# Fitting a minibinder to an NlpC/P60 domain

A phenylalanine on a loop marks one side of a binding site on an NlpC/P60 domain-containing protein from Neptunomonas. The site also holds a tyrosine, a tryptophan and several lysines, arginines and threonines.

Target sequence: MKYRVIYWVLLISLLAGCSSKGSRPPVAVSAWPAAPFSGFYTQWRGTPYLLGGSSKQGVDCSAFVQHAYRDVLSRSIPRTTLMLSQTGESVAFGAWQVGDLIFFKTGRKQRHVGVYVGDGNFMHASTSVGVTVTPLTNPYWKTRYWMAKRY

Starting minibinder, 64 residues: QFLEYDEEYESAGDFFLDKVQLAEKIYKNEEDLKKAYKEVFLKALEHAKDKEEIIERYLFIMSQ

Backbone model:
């Protein structure tokens, strides 16, 4: 009766082959929004990105921020990233508070916006992965940081 | 060239962001990329009205 042992050895080696070798950061701590955005994020996480979208079938970055403000803070804010970047009060680099809007320049005329949700993280509708939480120190996002606004 | 500061930039901060992103497309190894970041930083400082902003941006992108 040897095929069960072989089966377990193959299964163990497949599981072991999936493990990271040392230099990876701990993955067990998923970034999660601080209150009051934590419940809202539970409902919206993974919503696909859609330019011009404003629903859970697909949402763009500024519409997602609008939903967050309306549903969590009971506040209306402008629809477009450009208008959002032109209003509100300026927030100094690093002085972010939960609810602040974080803006990025992703190209010469391409802009992106998310909501600061604590611990150096922002919540946004990513074009690649949909609605997610991302650290501001993420290598792609940290070189695209533009400014922050407080509404 | 790459480090040319033209008058179309609204600020040294805008120059910094544009050139850092361009450097990421040009330089593929980490050592050359970090050298390019430093050159962009120094050039942006020459034109900055708010030098502390440029310093904070540079330290941020160089941080782990």
């Amino acid at each position: 009766m040897k095929y069960r042992v072989i089966y377990w050895v193959l299964l163990i080696s497949l599981l072991a082959g999936c493990s990271s070798k040392g230099s990876r950061p701990p993955v067990a701590v998923s970034a999660w929004p601080a209150a009051p955005f934590s419940g809202f994020y539970t409902q919206w996480r993974g919503t696909p990105y859609l330019l011009g979208g404003s629903s859970k079938q697909g949402v763009d970055c500024s519409a997602f921020v609008q939903h967050a403000y309306r549903d969590v803070l009971s506040r209306s804010i402008p629809r477009t990233t450009l208008m959002l970047s032109q209003t509100g009060e300026s927030v100094a680099f690093g002085a972010w508070q939960v609810g602040d809007l974080i803006f990025f320049k992703t190209g010469r005329k391409q802009r992106h916006v998310g909501v600061y949700v604590g611990d150096g993280n922002f919540m946004h509708a990513s074009t690649s992965v949909g609605v997610t939480v991302t650290p501001l120190t993420n290598p792609y996002w940290k070189t695209r940081y533009w400014m922050a606004k407080r509404y | 060239q790459f480090l040319e500061y033209d008058e179309e930039y609204e600020s040294a901060g805008d120059f910094f962001l544009d050139k850092v992103q361009l450097a990421e497309k040009i330089y593929k190894n980490e050592e050359d990329l970090k050298k390019a970041y430093k050159e962009v930083f120094l050039k942006a400082l020459e034109h900055a009205k708010d030098k502390e902003e440029i310093i904070e941006r540079y330290l941020f992108i160089m941080s782990q």

All structures and binding effects described here were computed, and none has been tested by experiment.

In the starting model, the binder's helix 1 reached the target's Lys105 and its stretch from Thr143 to Trp146, while helix 3 met that same stretch and the surface around the target's Phe93. Each variant was built from and compared with the current lead, initially this design.

## The faces of helices 1 and 3

The predicted change in binding for L17Y was a decrease. The binder's Leu17, in helix 1, had rested against the target's Tyr145 and Trp146, and with tyrosine the complex could not be modeled reliably. A longer, rigid side chain with a polar tip may have fitted poorly against those rings.

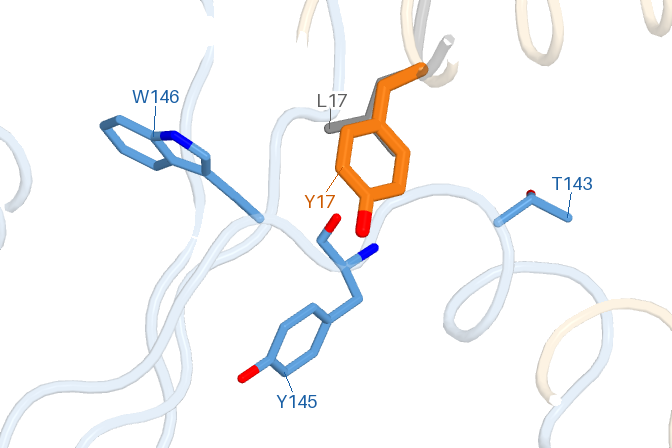
L17Y, with the old side chain in gray, the new one in orange and target Thr143, Tyr145 and Trp146 in blue. These views use one predicted model apiece and draw its polar contacts as dashes; the description keeps to bonds found in a majority of the models.

The variant carrying D14Y and F60Y was predicted to be strongly affinity-lowering. The binder's Asp14 had formed a salt bridge with the target's Lys105, while Phe60, in helix 3, had nestled among the target's Phe93, Leu136, Thr137 and Lys142. No dependable binding mode emerged, and the lost charge could not be separated from the added hydroxyl at position 60 as a cause.

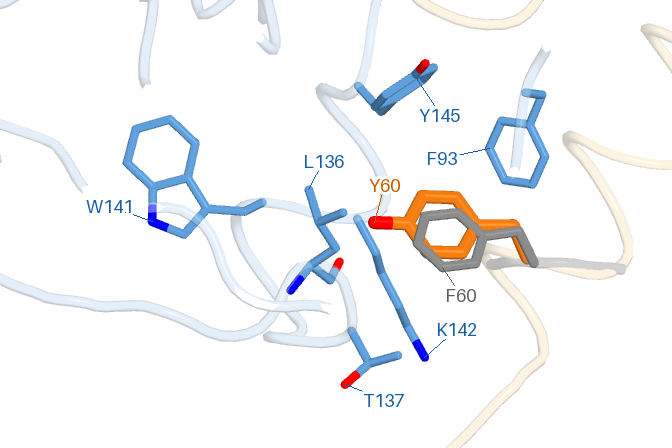
F60Y overlaid on the earlier pose, near target Phe93, Leu136, Thr137 and Lys142.

As far as modeled binding went, E24N was about neutral, and it was not kept. The binder's Glu24 had leaned on and hydrogen-bonded to the target's Thr143, and formed a salt bridge with its Arg144. Asparagine retained only the hydrogen bond. New packing may have compensated, as binder Leu17 reached target Lys105 and Arg144, and binder Arg57 reached target Phe93.

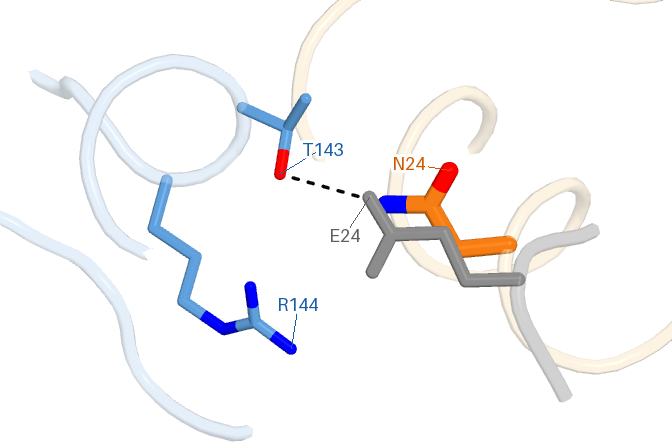
E24N beside target Thr143 and Arg144.

Together, F60L and I61R greatly reduced predicted affinity. Next to Phe60, the binder's Ile61 had lain against the target's Thr143, its backbone hydrogen-bonded to target Lys142. The variant could not be placed with confidence. Losing the aromatic ring, bringing a positive charge to a basic surface, or both could have been responsible.

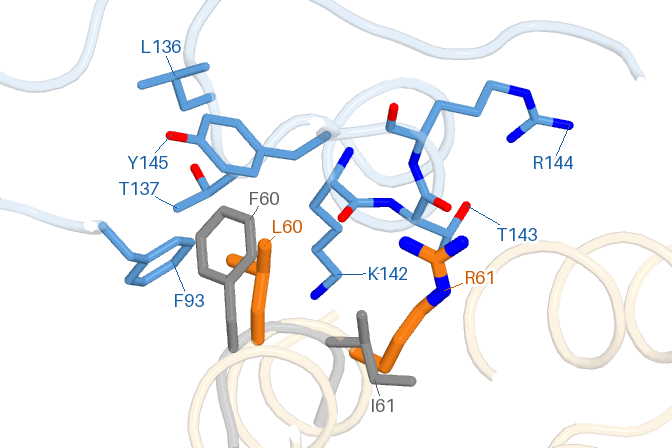
F60L and I61R overlaid on the earlier pose, near target Phe93, Lys142, Thr143 and Arg144.

For Q21M, the computed consequence for complex formation was a loss. The binder's Gln21, in helix 1, had hydrogen-bonded to the target backbone at Lys105 and Thr143 and lain along target Arg144. Methionine is similar in size but lacks the amide, which probably explains why no convincing complex was found.

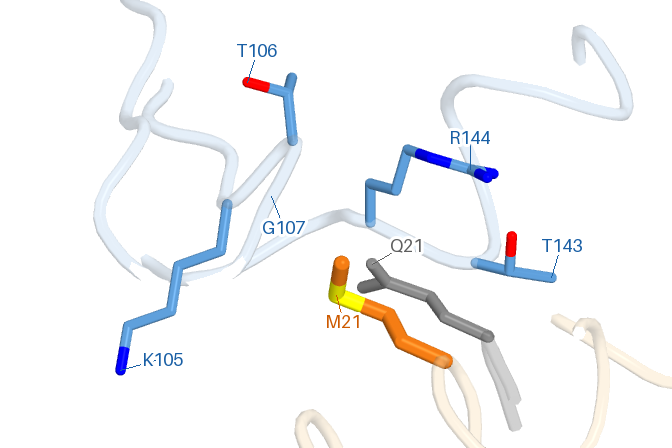
Q21M among target Lys105, Thr106, Gly107, Thr143 and Arg144.

With E24R and S63E, the predicted change in binding was a large decrease. The first mutation reversed the binder's charge opposite the target's Arg144. The second replaced Ser63, in the binder's tail, whose backbone had hydrogen-bonded to target Lys142. Repulsion between arginines is plausible, but the pose was uncertain and neither mutation was tried alone.

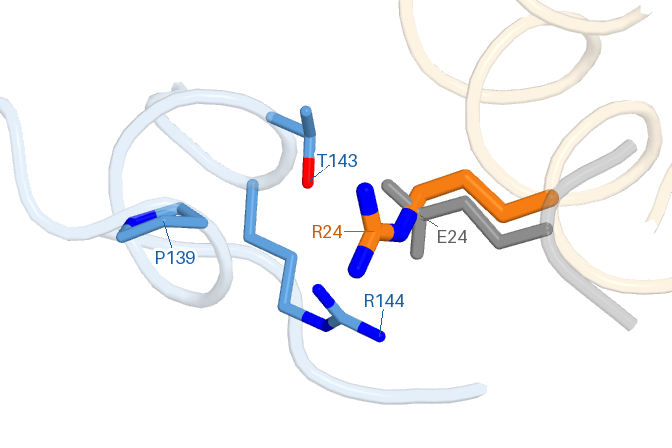
E24R near target Pro139, Thr143 and Arg144.

Variant D18V was classed as affinity-lowering in the prediction. Asp18, in the binder's helix 1, had only grazed the target's Arg108, yet valine left the binder without a trustworthy placement. Opposite charges attract even without close contact, and valine is a poor helix former, so either effect may have mattered.

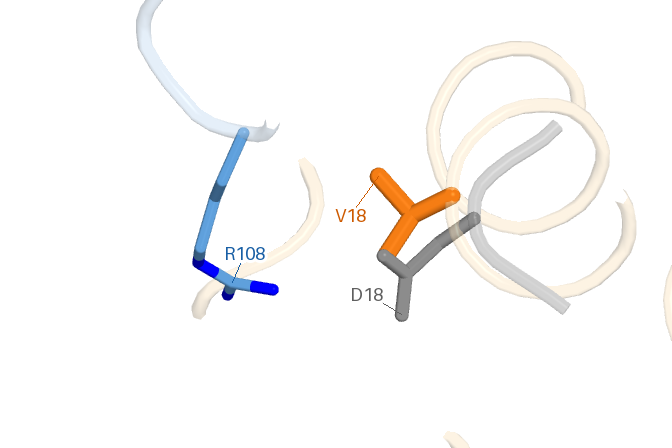
D18V beside target Arg108.

For expected binding, F60L alone was detrimental. Leucine stayed hydrophobic but offered less surface to the target's Phe93 and its neighbors, and no reliable pose resulted, suggesting a need for a broad ring. The loss was smaller than when I61R accompanied it, so the arginine had probably done additional harm.

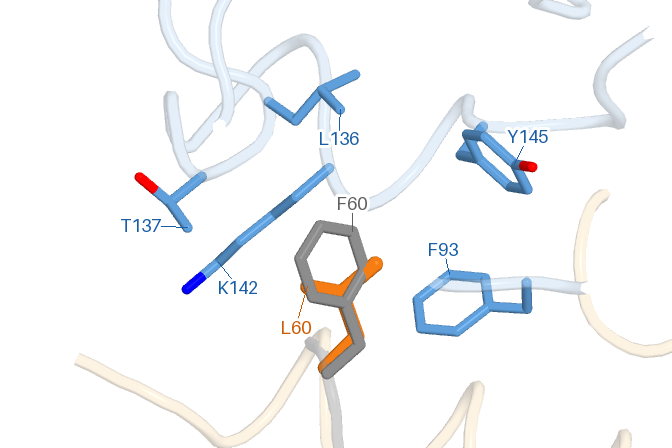
F60L overlaid on the earlier pose, among target Phe93, Leu136, Thr137, Lys142 and Tyr145.

## The binder's tail and the interface margins

The Q64D mutation enhanced predicted affinity, and this variant became the current lead. The binder's terminal Gln64 had made no lasting contact, and aspartate merely brushed the target's Ala16. So light a contact does not explain the gain, although extra negative charge may have suited the basic site.

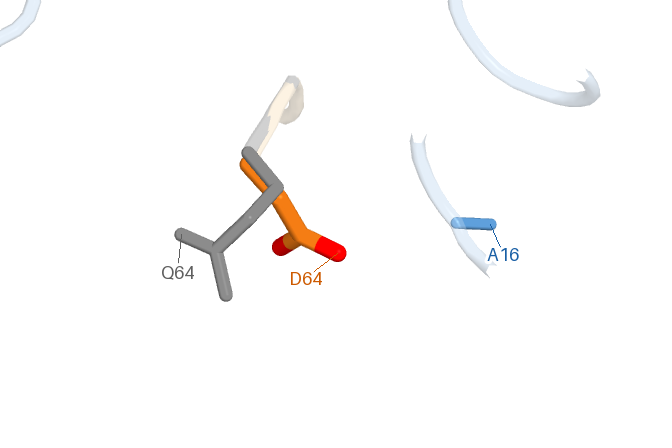
Q64D near target Ala16, with the old binder overlaid on the new pose.

The computed consequence of E52Y with D64W was a large loss of binding. Glu52, in the binder's helix 3, had skimmed the target's Lys2 and Arg4, as Asp64 had its Ala16. Both acids became bulky aromatics, and the binding mode became uncertain. Reduced negative charge is a possible cause, but neither position could be singled out.

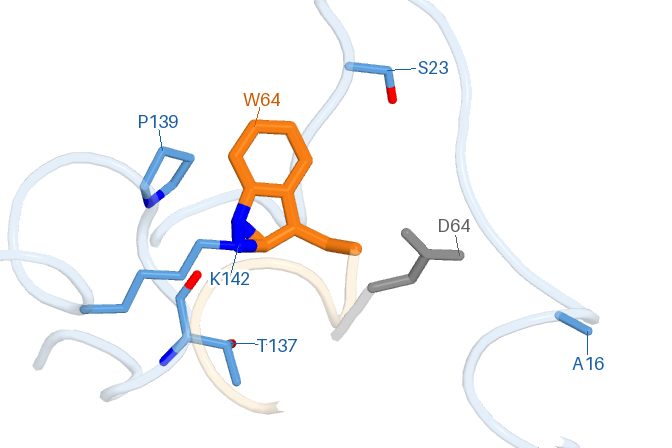
D64W with target Ala16, Ser23, Thr137, Pro139 and Lys142.

For G13L with L59A, the predicted change in binding was an increase, and both joined Asp64 in the current lead. Leu13, in helix 1, lightly touched the target's Trp146, where glycine had made no steady contact. Ala59, in helix 3, gave up leucine's packing against target Trp8 and Ile12. Binder Asp14 and Arg57 also settled against target Lys105 and Tyr145, respectively. Replacing glycine may have steadied helix 1, but the gain belonged to the pair.

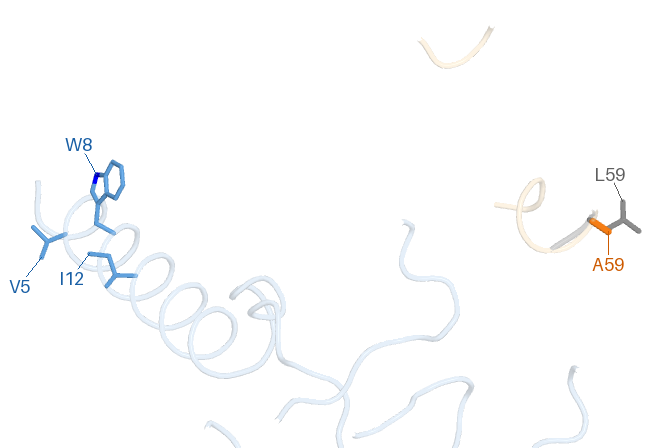
L59A near target Val5, Trp8 and Ile12.

## The central contacts and their surroundings

Variant Q21E was predicted to be strongly affinity-lowering. Glutamate kept the shape of the binder's Gln21 but could not donate hydrogen bonds to the target backbone at Lys105 and Thr143, and no credible complex was obtained. Together with the methionine result, this pointed to the amide itself as the important feature.

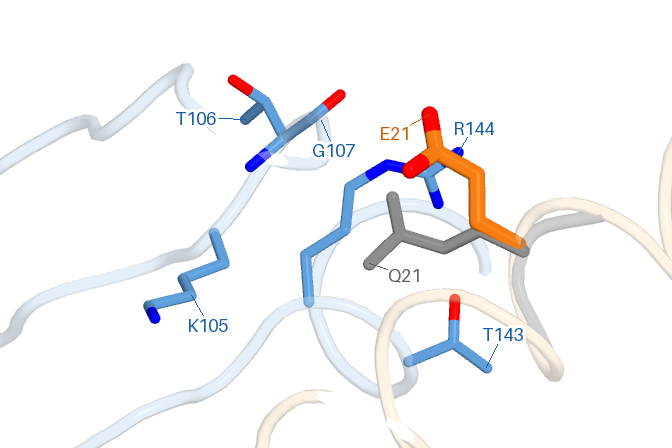
Q21E overlaid on the earlier pose, near target Lys105, Thr143 and Arg144.

As far as modeled binding went, F60Y on its own was detrimental. The binder's ring still lay against the target's Phe93 and Lys142 but lost its Thr137. Tyrosine added a hydrogen bond to the backbone of target Leu136, and its own backbone bonded to target Lys142. These bonds perhaps failed to repay the cost of withdrawing a hydroxyl from water.

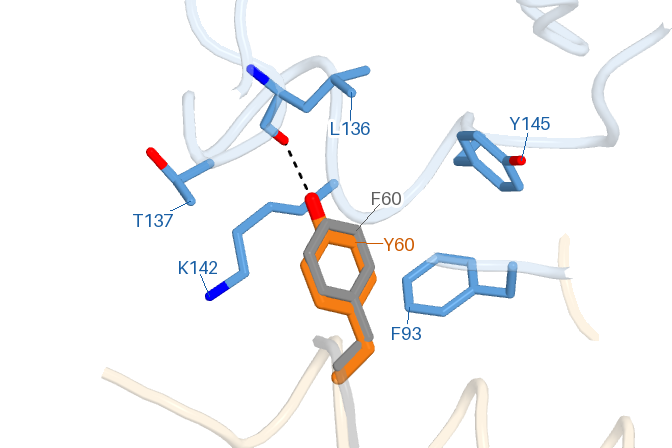
F60Y among target Phe93, Leu136, Thr137, Lys142 and Tyr145.

The Y37Q mutation reduced predicted affinity. Tyr37, in the binder's helix 2, had made glancing contact with the target's Thr143, which glutamine did not sustain. Binder Arg57 gained packing with target Phe93, while binder Asp14 lost its packing with target Lys105. The tyrosine may have helped to position the binding helices.

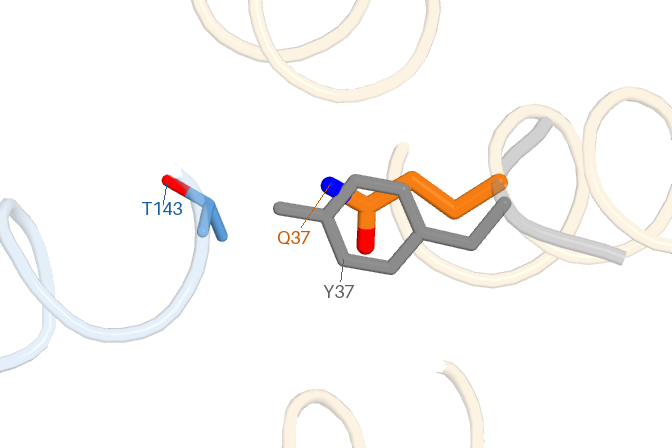
Y37Q beside target Thr143.

E10D made essentially no difference to computed complex formation and was not carried forward. Glu10, in a binder loop, had formed a salt bridge with the target's Lys105 that the shorter aspartate did not maintain. That bridge appeared dispensable, perhaps because the charge remained and binder Asp14 paired with the same lysine.

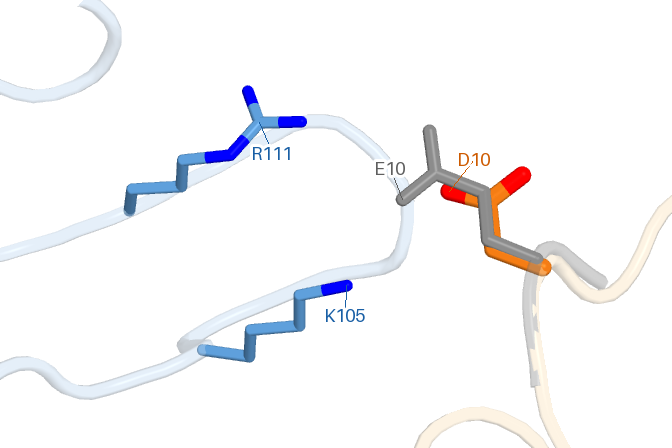
E10D near target Lys105 and Arg111.

The predicted change in binding for F60W was an increase, making this variant the current lead. Tryptophan kept the binder's contacts with the target's Phe93, Thr137 and Lys142 and extended to its Leu136. Hydrogen bonds formed to the backbone of target Lys142 and between the tryptophan's own backbone and that lysine, which also gained a bond from binder Ser63. The indole probably filled the space better, while offering a donor placed differently from tyrosine's hydroxyl.

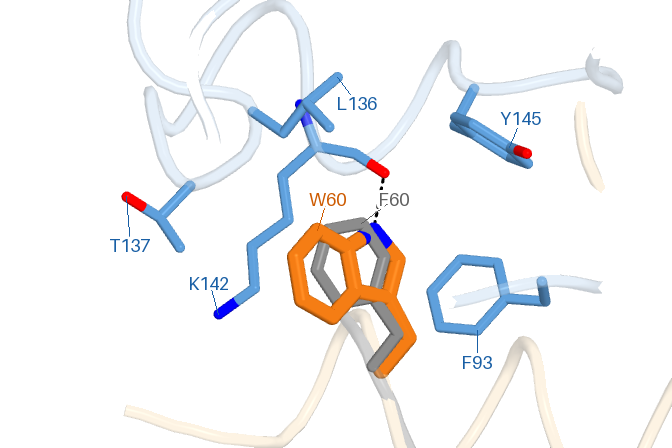
F60W among target Phe93, Leu136, Thr137, Lys142 and Tyr145.

## Acidic positions near target Arg108 and on helix 2

Variant E8D was computed to be strongly affinity-lowering. Glu8, in a binder loop, had made only faint contact with the target's Arg108, and the aspartate version could not be positioned reliably. The charge was unchanged, and the contacts do not account for so large an effect.

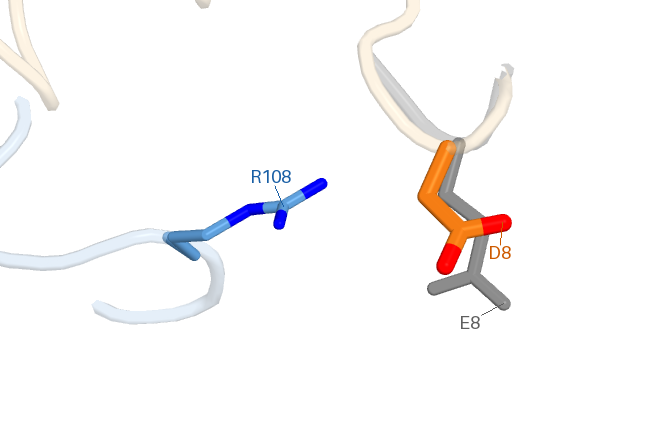
E8D overlaid on the earlier pose, beside target Arg108.

In terms of predicted binding, D18Q was detrimental. In the current lead, Asp18 rested against the target's Arg108. Glutamine instead hydrogen-bonded to the backbone of target Gly107, while binder Glu8 took up a salt bridge with the arginine. Since valine and glutamine both fell short, negative charge at position 18 was probably useful.

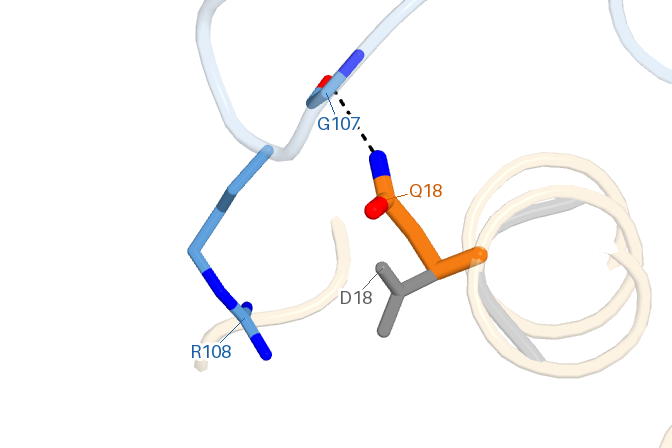
D18Q near target Gly107 and Arg108, with the old binder overlaid on the new pose.

The E39Q mutation greatly reduced expected affinity. Glu39, in the binder's helix 2, had no persistent contact with the target, yet the variant yielded no well-defined complex. The interface offers no explanation, though overall charge or the binder's own fold might have been involved.

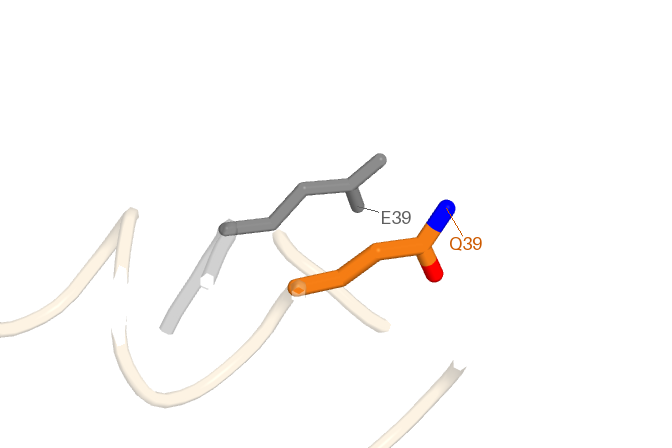
E39Q, with no target residue close enough to be drawn.

## The assembled interface

The best design overall carried G13L, L59A, F60W and Q64D. It was predicted to bind far better than the starting design, with a confidently modeled interface.

Final sequence: QFLEYDEEYESALDFFLDKVQLAEKIYKNEEDLKKAYKEVFLKALEHAKDKEEIIERYAWIMSD

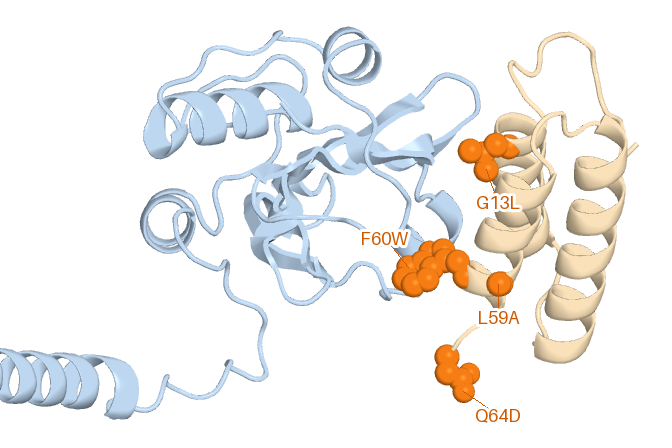
The final complex, with the target in pale blue, the binder in pale orange and the side chains changed from the start as orange spheres.

The predictions favored a large aromatic at binder position 60, against the target's Phe93, Leu136, Thr137 and Lys142. Tryptophan did best, while leucine and tyrosine both trailed phenylalanine. They also favored a glutamine amide at binder position 21 to bond with the target backbone, and leucine over tyrosine at position 17 beside target Trp146. Binder Val20, Glu24 and Ile61 gathered around target Thr143, and binder Arg57 held the target backbone at Tyr145 and Trp146.

Around this center, the models favored an acidic binder surface facing the target's Lys105 and Arg108, notably Asp18, along with a terminal aspartate and the Leu13 and Ala59 pair. The salt bridges from binder positions 10 and 24 could each be given up in a mild substitution. The predictions argued against arginine at binder position 61, and against assuming that lightly engaged or distant binder residues, such as Glu8, Tyr37 and Glu39, are free to change.